Client: Which surface of the target, a Methylobacterium DUF4186 family protein, does this 93-residue minibinder cover?

The target sequence is MRHEKIREHYWSKPFDEKAAALVRKKGVDRVLSGISSRVASSIGKKANGFDGRQTKLEGNVIFYAQHATATCCRKCLSYWHDIPADRDLNPKESKYCEDLIVAYLRERLPSIESEKS

The starting binder is NNISEEEFSRLFEELRAELERLFEERKEKGIPELELVKRAIKILERYAAKMAKYGLGISATELAQAFHDALFEYGDNAEKILEEIYKVIRARQ

Co-folded model of the target and the binder:
């Protein structure tokens, strides 16, 4: 059995107000469309001295997704997903990371949009 | 360990020119966001290497995420994006 929900507590952790507000401001479709660019900019290149610092803990729902799926840094990709940290992601690896992030957000974003006063 | 203000200004204005040119090309050719970001990453890698020669320890990844986060926040606003990149670089001094 593969890890269905790596770091389970991130799947129930409440989103901070900045992260929730960003979803309401941008809309779900814009958030989802930004995932591939986030992967490319945060984890696409091989590990360097900044590895482990590129994904904040809060402020954007994509950051929560990356922590929850262990796609937050190259060290995590190596440990949890067996993706070598000493080379750039190839297209299949990029798609794999994107799909994990999409799956997280599709599960969690309705809770933000369905919240009522 | 510090870069002179004149050298920093010259280096940053070169970066500005390259990124502004990239955004003009995006507007003219309709470059998709992922391709835009990949091209910006290559530019930022070169400038991170240039800054390292002056002892500034900013990584290409740090610049790339600043670029993407600003792009996501402000859209195709090159001025705002460059302002955020400038802040990140200056925080390393």
């Amino acid at each position: 059995m593969r890890h269905e929900k790596i770091r389970e507590h991130y799947w129930s952790k409440p989103f901070d107000e900045k992260a929730a507000a960003l979803v309401r401001k941008k809309g779900v479709d814009r958030v989802l469309s930004g995932i591939s660019s986030r992967v490319a900019s945060s984890i696409g290149k091989k590990a360097n001295g900044f590895d482990g610092r590129q994904t904040k803990l809060e402020g954007n729902v994509i950051f929560y997704a990356q922590h929850a799926t262990a796609t937050c840094c190259r060290k995590c990709l190596s440990y949890w997903h067996d993706i070598p940290a000493d080379r750039d992601l190839n297209p299949k690896e990029s798609k794999y990371c994107e799909d994990l992030i999409v799956a997280y957000l599709r599960e969690r974003l309705p809770s933000i949009e369905s919240e009522k006063s | 360990n510090n870069i002179s203000e004149e050298e920093f200004s010259r280096l940053f204005e070169e970066l500005r020119a390259e990124l502004e040119r990239l955004f003009e090309e995006r507007k003219e050719k309709g470059i998709p966001e992922l391709e835009l970001v990949k091209r910006a990453i290559k530019i930022l890698e070169r400038y991170a290497a240039k800054m390292a020669k002056y002892g500034l320890g900013i990584s290409a990844t740090e610049l790339a995420q600043a670029f993407h986060d600003a792009l996501f926040e402000y859209g195709d606003n090159a001025e705002k994006i460059l302002e955020e990149i400038y802040k990140v670089i200056r925080a390393r001094q």

Consultant: It covers a helical face and nearby loops, rich in serine, lysine and arginine, mainly using its second and third helices. All structures and outcomes here come from computer prediction, and nothing has been measured. Each variant is compared with the parent sequence, the best design up to that point.

Client: Binder Leu34 rests on target Ser36, and Ser59 grazes target Asn48 and Phe50. How would you characterise Leu34Glu/Ser59Thr?

Consultant: Predicted binding suffers badly, and no reliable pose emerges. A charge may suit the leucine's place poorly, though the threonine could also be responsible.

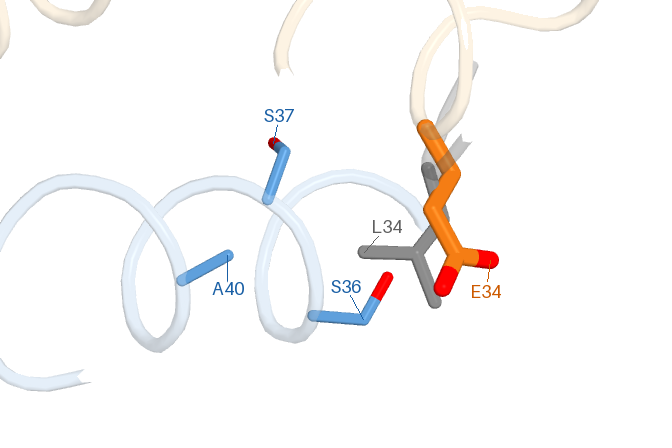
Leu34Glu near target Ser36, Ser37 and Ala40, with the old side chain gray, the new one orange and target residues blue. Only one of the repeated predictions is pictured each time, with dashes for its possible hydrogen bonds; a bond that most other predictions lack is treated as absent in the text.

Client: Binder Glu33 forms a salt bridge with target Arg30 and a hydrogen bond with Ser37, while Arg92 sits near the like-charged target Arg53. What happens to affinity with Glu33Phe/Arg92Gly?

Consultant: Predicted affinity falls steeply, leaving the placement uncertain. Phenylalanine can make neither polar bond, which probably outweighs any relief from repulsion.

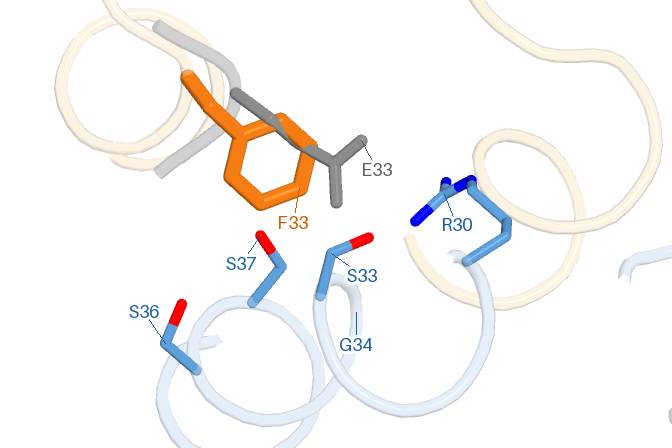
Glu33Phe near target Arg30 and Ser37, overlaid on the parent's pose.

Client: Binder Val37 lies against target Ser37, and Gln65 brushes target Arg38, Ser41, Phe50 and Gln54. Could Val37Gln/Gln65Asn cost some grip?

Consultant: Yes, the modelled grip loosens greatly, with no dependable pose. Glutamine may be too long and polar for the valine's space, or asparagine too short to reach the target.

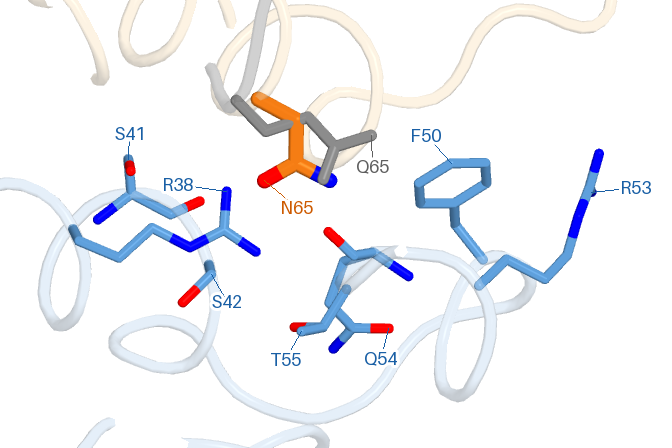
Gln65Asn near target Arg38, Ser41, Phe50 and Gln54, overlaid on the parent's pose.

Client: Gln65 has only those light contacts, and the binder's loop residue Gly75 has no steady partner. What is the effect of Gln65Arg/Gly75Asp?

Consultant: Predicted binding improves, and this becomes the parent sequence. Arg65 packs against target Ser42 and Gln54 and hydrogen-bonds to the backbone of Ser42 and Cys72. Asp75 pairs with target Lys26. Longer reach and complementary charge may both help.

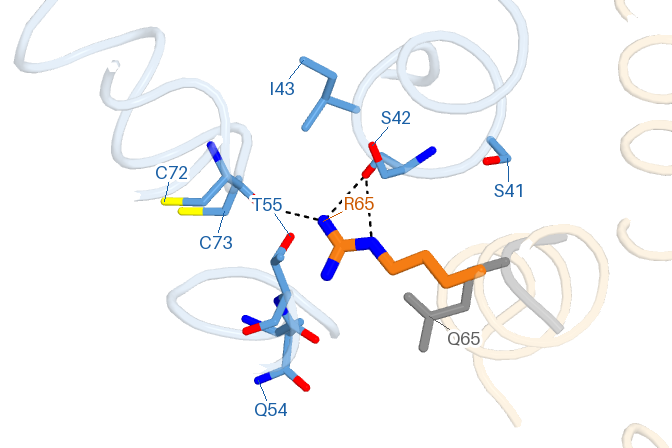
Gln65Arg near target Ser42, Gln54 and Cys72.

Client: Binder Glu62 now skims target Phe50. His68 lies across target Ser37, Arg38 and Ser41, hydrogen-bonding to Ser37 and the backbone of Gly34 and Arg38. How does affinity respond to Glu62Asp/His68Asn?

Consultant: Computed affinity rises, so both replacements are carried forward. Asp62 forms a salt bridge with target Arg53, and the compact Asn68 fits against Ser37 and Ser41, hydrogen-bonding to the latter. These may offset the histidine's lost bonds, though their shares are unknown.

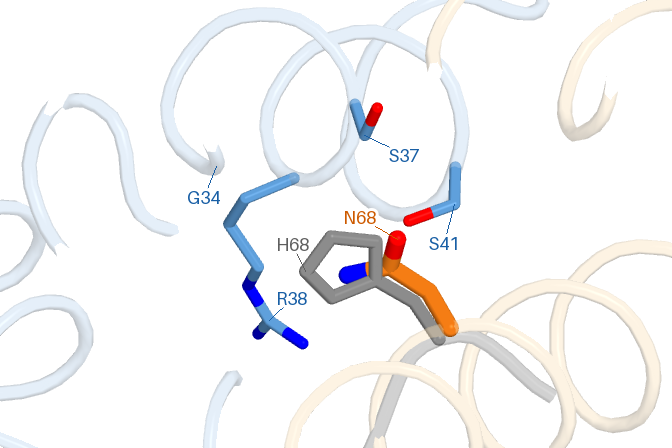
His68Asn near target Gly34, Ser37, Arg38 and Ser41.

Client: Binder Lys27, in the first helix, and Glu79, in the fourth, have no steady target contact. Could Lys27Glu/Glu79Pro weaken the hold?

Consultant: Yes, the predicted hold is far weaker, with no trustworthy pose. Interface contacts don't explain it, so the cause may lie within the binder.

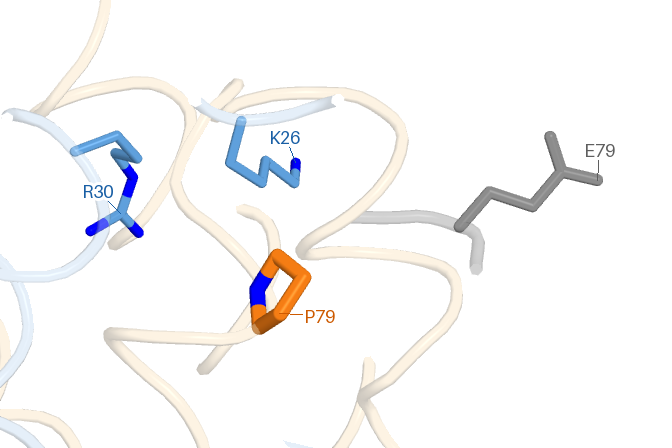
Glu79Pro with target Lys26 and Arg30, overlaid on the parent's pose.

Client: Binder Arg65 bonds to target Ser42's backbone, close to the like-charged Arg38. Phe72 nestles among target Leu22, Lys26, Arg30, Val31 and Asn60. How would you describe Arg65Lys/Phe72Glu?

Consultant: Modelled binding suffers severely, and the pose is unresolved. The ring probably needs replacing with something equally able to cover nonpolar surface, including the stems of lysine and arginine. Lysine also offers fewer hydrogen bond donors at 65.

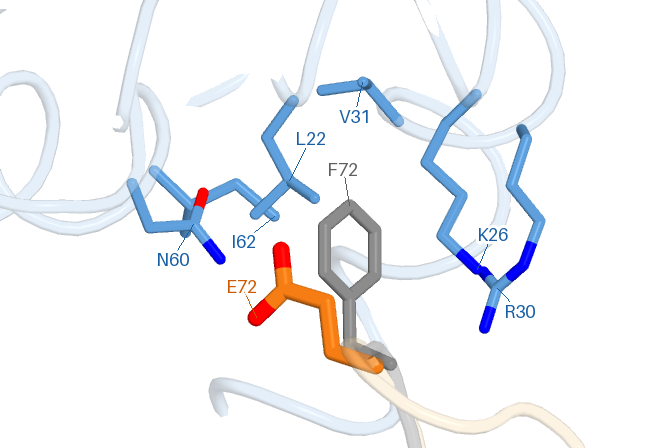
Phe72Glu near target Leu22, Lys26, Arg30 and Val31, overlaid on the parent's pose.

Client: Binder Phe72 fills that patch, and both it and Glu73 make backbone hydrogen bonds with target Lys26. What happens to affinity with Phe72Thr/Glu73Arg?

Consultant: Predicted affinity drops sharply, without a credible pose. Threonine is probably too small, and arginine adds positive charge to an already basic neighbourhood.

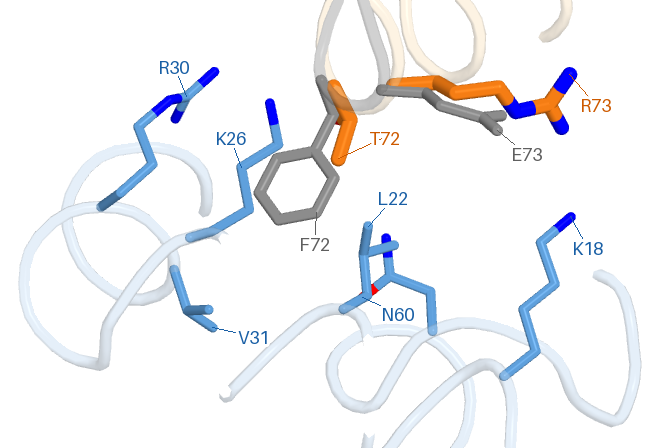
Phe72Thr/Glu73Arg near target Lys18, Leu22 and Lys26, overlaid on the parent's pose.

Client: Binder Leu71 only grazes target Arg30, and Glu73 has its bond to Lys26. Could Leu71Glu/Glu73Ala cost some grip?

Consultant: Yes, the computed grip loosens greatly. Glu71 gains a salt bridge with Arg30, but Ala73 makes only glancing contacts, and Arg65 loses its bond to target Ser42. The leucine may support the binder's own core, a role a new salt bridge wouldn't replace.

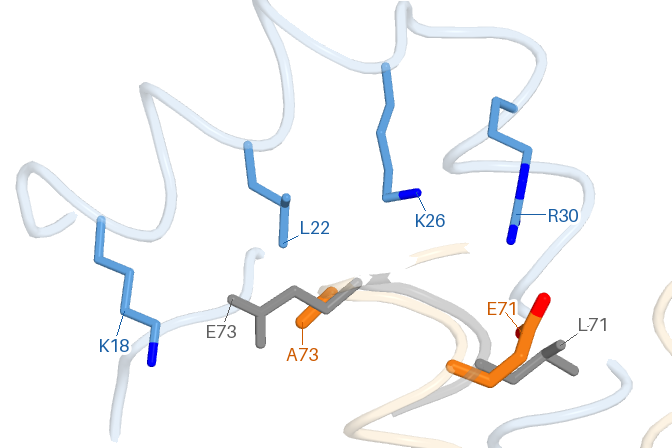
Leu71Glu/Glu73Ala near target Leu22, Lys26 and Arg30.

Client: Binder Ala64 touches target Ser41, and Asn68 sits against Ser37 and Ser41. What does Ala64Met/Asn68Tyr do to binding?

Consultant: Predicted binding suffers heavily, and the binder sits differently. Tyr68 lies on target Ser37, Arg38 and Ser41 without the asparagine's hydrogen bond, while Met64 has no steady partner. The helices may approach too closely here for so much bulk.

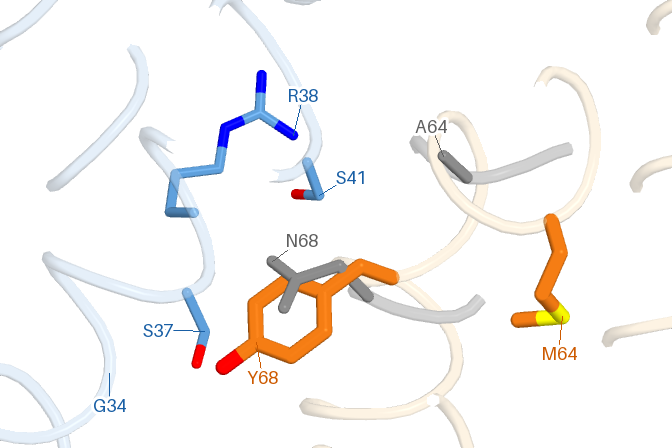
Ala64Met/Asn68Tyr near target Ser37, Arg38 and Ser41.

Client: The binder's loop residue Gly57 has no steady contact, and Asn68 hydrogen-bonds to target Ser41. Where does affinity go with Gly57Lys/Asn68His?

Consultant: Predicted affinity holds about steady, and the parent sequence stays. Lys57 finds no partner, while His68 recovers its bonds to target Gly34, Ser37 and Arg38. Either modest polar side chain seems workable at 68.

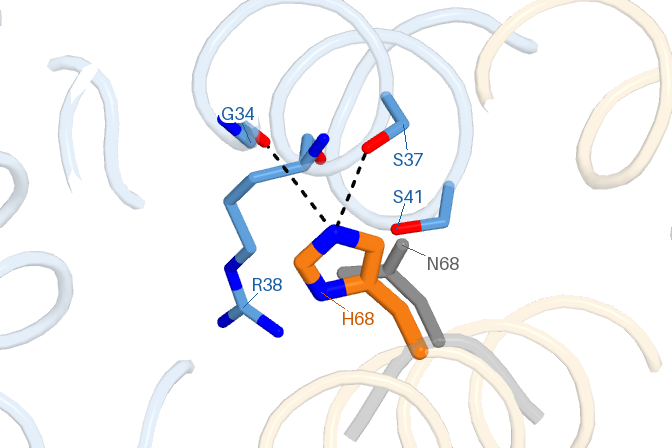
Asn68His near target Gly34, Ser37, Arg38 and Ser41.

Client: Binder Leu34 rests on target Ser36, and Ala64 on Ser41. Could Leu34Met/Ala64Tyr loosen the grip?

Consultant: Yes, the modelled grip loosens. Met34 spreads over target Ser36, Ser37 and Ala40, and Tyr64 reaches Ser41 and Lys45. However, binder Glu45 loses its salt bridge with Lys45, and Ile41 its contact with Ala40. The larger residues may displace useful neighbours.

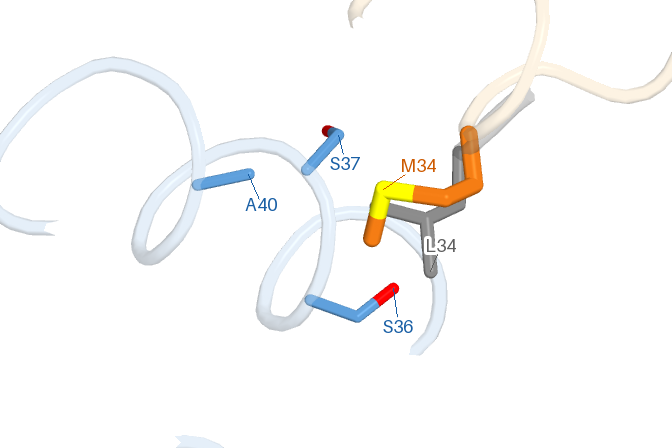
Leu34Met near target Ser36, Ser37 and Ala40.

Client: With Leu34 on target Ser36 and Phe72 in the patch around target Leu22, how would you characterise Leu34Met/Phe72Tyr?

Consultant: Predicted binding suffers. Met34 again reaches Ala40 as binder Ile41 loses it. Tyr72 keeps most of the ring's contacts but not Arg30, and Glu73 loses its bond to Lys26. The hydroxyl may shift the ring, but methionine is common to this setback and the previous one.

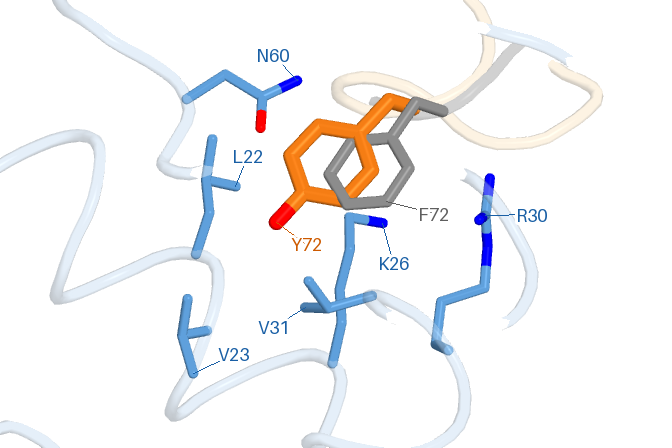
Phe72Tyr near target Leu22, Lys26, Arg30 and Val31.

Client: Binder Glu33 pairs with target Arg30 and bonds to Ser37, and Phe72 also leans on Arg30. What happens to affinity with Glu33Ser/Phe72Glu?

Consultant: Expected affinity falls a long way, with no convincing pose. Removing a salt bridge and the ring together probably leaves this end of the interface unanchored.

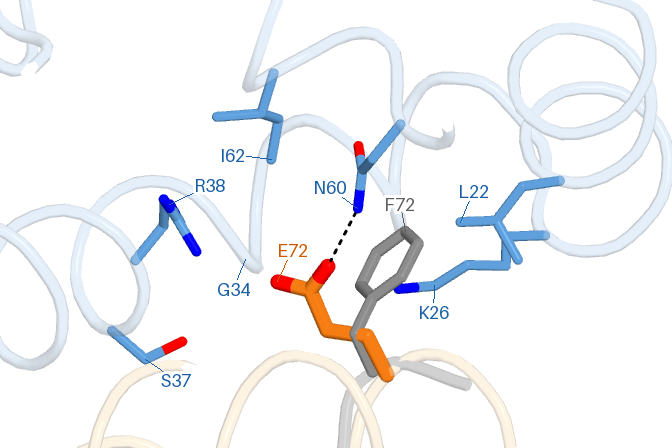
Phe72Glu near target Leu22, Lys26 and Asn60.

Client: Binder Asp62 pairs with target Arg53, while Glu79 has no steady contact. Could Asp62Glu/Glu79Pro cost some grip?

Consultant: No, the predicted grip tightens, and this becomes the parent sequence. Glu62 trades the salt bridge for packing on target Phe50. Binder Thr61 and Arg65 also settle on that ring, Arg65 leaving Ser42 and the repulsive Arg38, and Thr61 bonds to target Asn48. That cluster may explain the gain. Pro79 makes no steady contact, and its acceptance here casts suspicion on Lys27Glu in the earlier pairing.

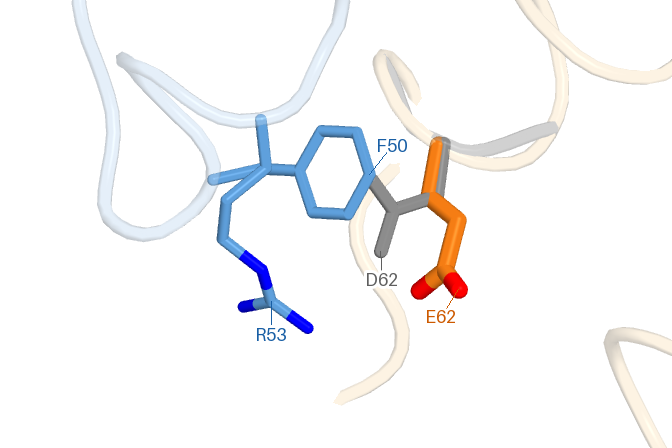
Asp62Glu near target Phe50 and Arg53.

Client: Binder Asn68 still bonds to target Ser41, and Phe72 covers Leu22 and Val31. What is the effect of Asn68Gln/Phe72Ala?

Consultant: Computed binding suffers greatly, and no pose is reliable. Alanine would leave the nonpolar patch bare, the likelier cause, although the longer glutamine isn't tested alone.

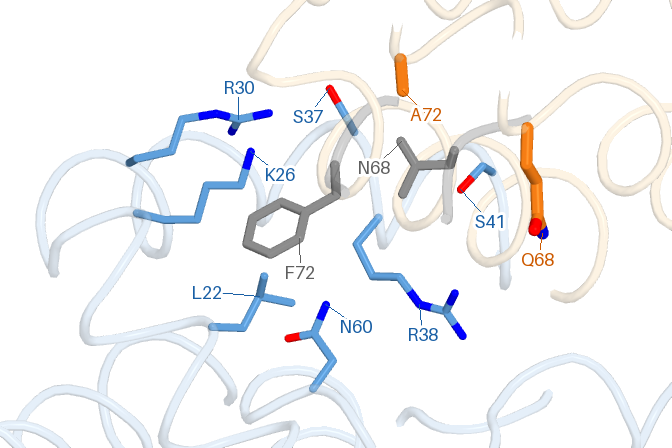
Asn68Gln/Phe72Ala near target Leu22, Arg30, Ser37 and Ser41, overlaid on the parent's pose.

Client: Binder Glu62 and Arg65 both lie on target Phe50, and Arg65 also touches Gln54 and bonds to Arg53's backbone. How does affinity fare with Glu62Ala/Arg65Lys?

Consultant: Predicted affinity plunges, and the placement is uncertain. Alanine lacks reach and lysine lacks arginine's flat, bond-donating tip, so the cluster probably comes apart.

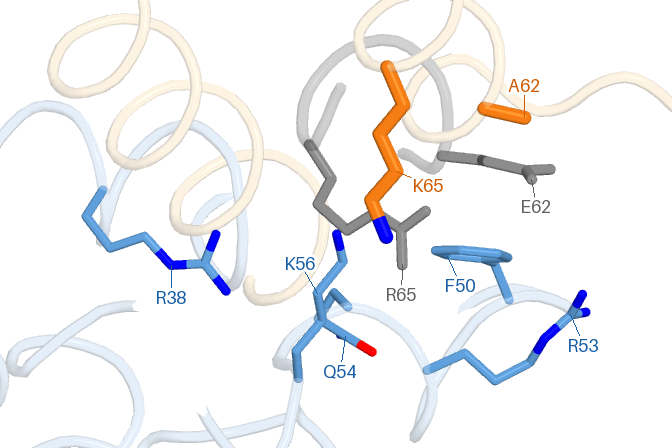
Glu62Ala/Arg65Lys near target Phe50, Arg53 and Gln54, overlaid on the parent's pose.

Client: Binder Glu45 pairs with target Lys45, and Glu62 lies on Phe50. Could Glu45Arg/Glu62Asp weaken the hold?

Consultant: Yes, the modelled hold weakens. Arg45 touches Lys45 but now opposes its charge. Asp62 only skims target Arg53, and Thr61 and Arg65 leave Phe50. Repulsion and lost packing may both contribute.

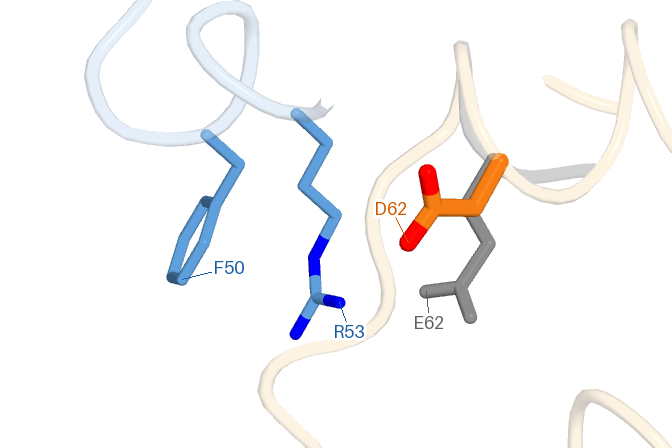
Glu62Asp near target Phe50 and Arg53.

Client: Binder Ser59 and Glu62 both touch target Phe50. How would you describe Ser59His/Glu62Ile?

Consultant: Predicted binding suffers. Both new residues keep contact with Phe50, and His59 adds a hydrogen bond to target Asn48, but binder Asn68 loses its bond to Ser41. The contacts explain this only partly, and added bulk may nudge the helix.

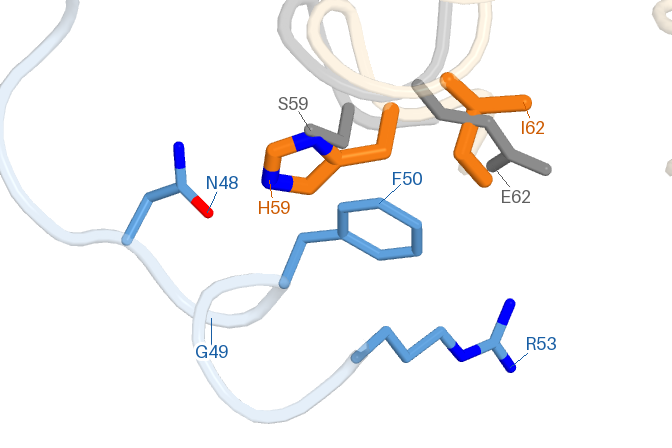
Ser59His/Glu62Ile near target Asn48, Phe50 and Arg53.

Client: Which design is best overall?

Consultant: The one carrying Gln65Arg/His68Asn/Gly75Asp/Glu79Pro, with position 62 back at glutamate. It is predicted to bind far better than the start, with a confidently modelled interface.

Its sequence is NNISEEEFSRLFEELRAELERLFEERKEKGIPELELVKRAIKILERYAAKMAKYGLGISATELARAFNDALFEYDDNAPKILEEIYKVIRARQ

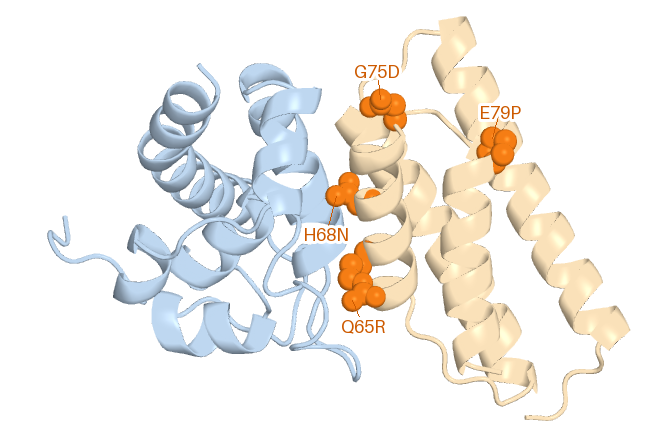
The final complex, with the target pale blue, the binder pale orange and side chains that differ from the start as orange spheres.

Client: What does this target want from a binder?

Consultant: Replacements came in pairs, so single positions remain inferences. The predictions favor phenylalanine at binder position 72, over target Leu22 and Val31, and Thr61, Glu62 and Arg65 gathered on target Phe50. They favor acids facing the basic residues: binder Glu33 at target Arg30, Glu45 at Lys45, Asp69 at Arg38, Glu73 at Lys18 and Asp75 at Lys26.

Along the target's serine-rich helix, they favor the binder's nonpolar Leu34, Val37 and Ile41, a small residue at 64, and asparagine or histidine at 68. They disfavor losing the ring at 72, bulk at 64 and 68, lysine at 65, positive charge at 45 or 73, and exchanging leucine for glutamate at 34 or 71.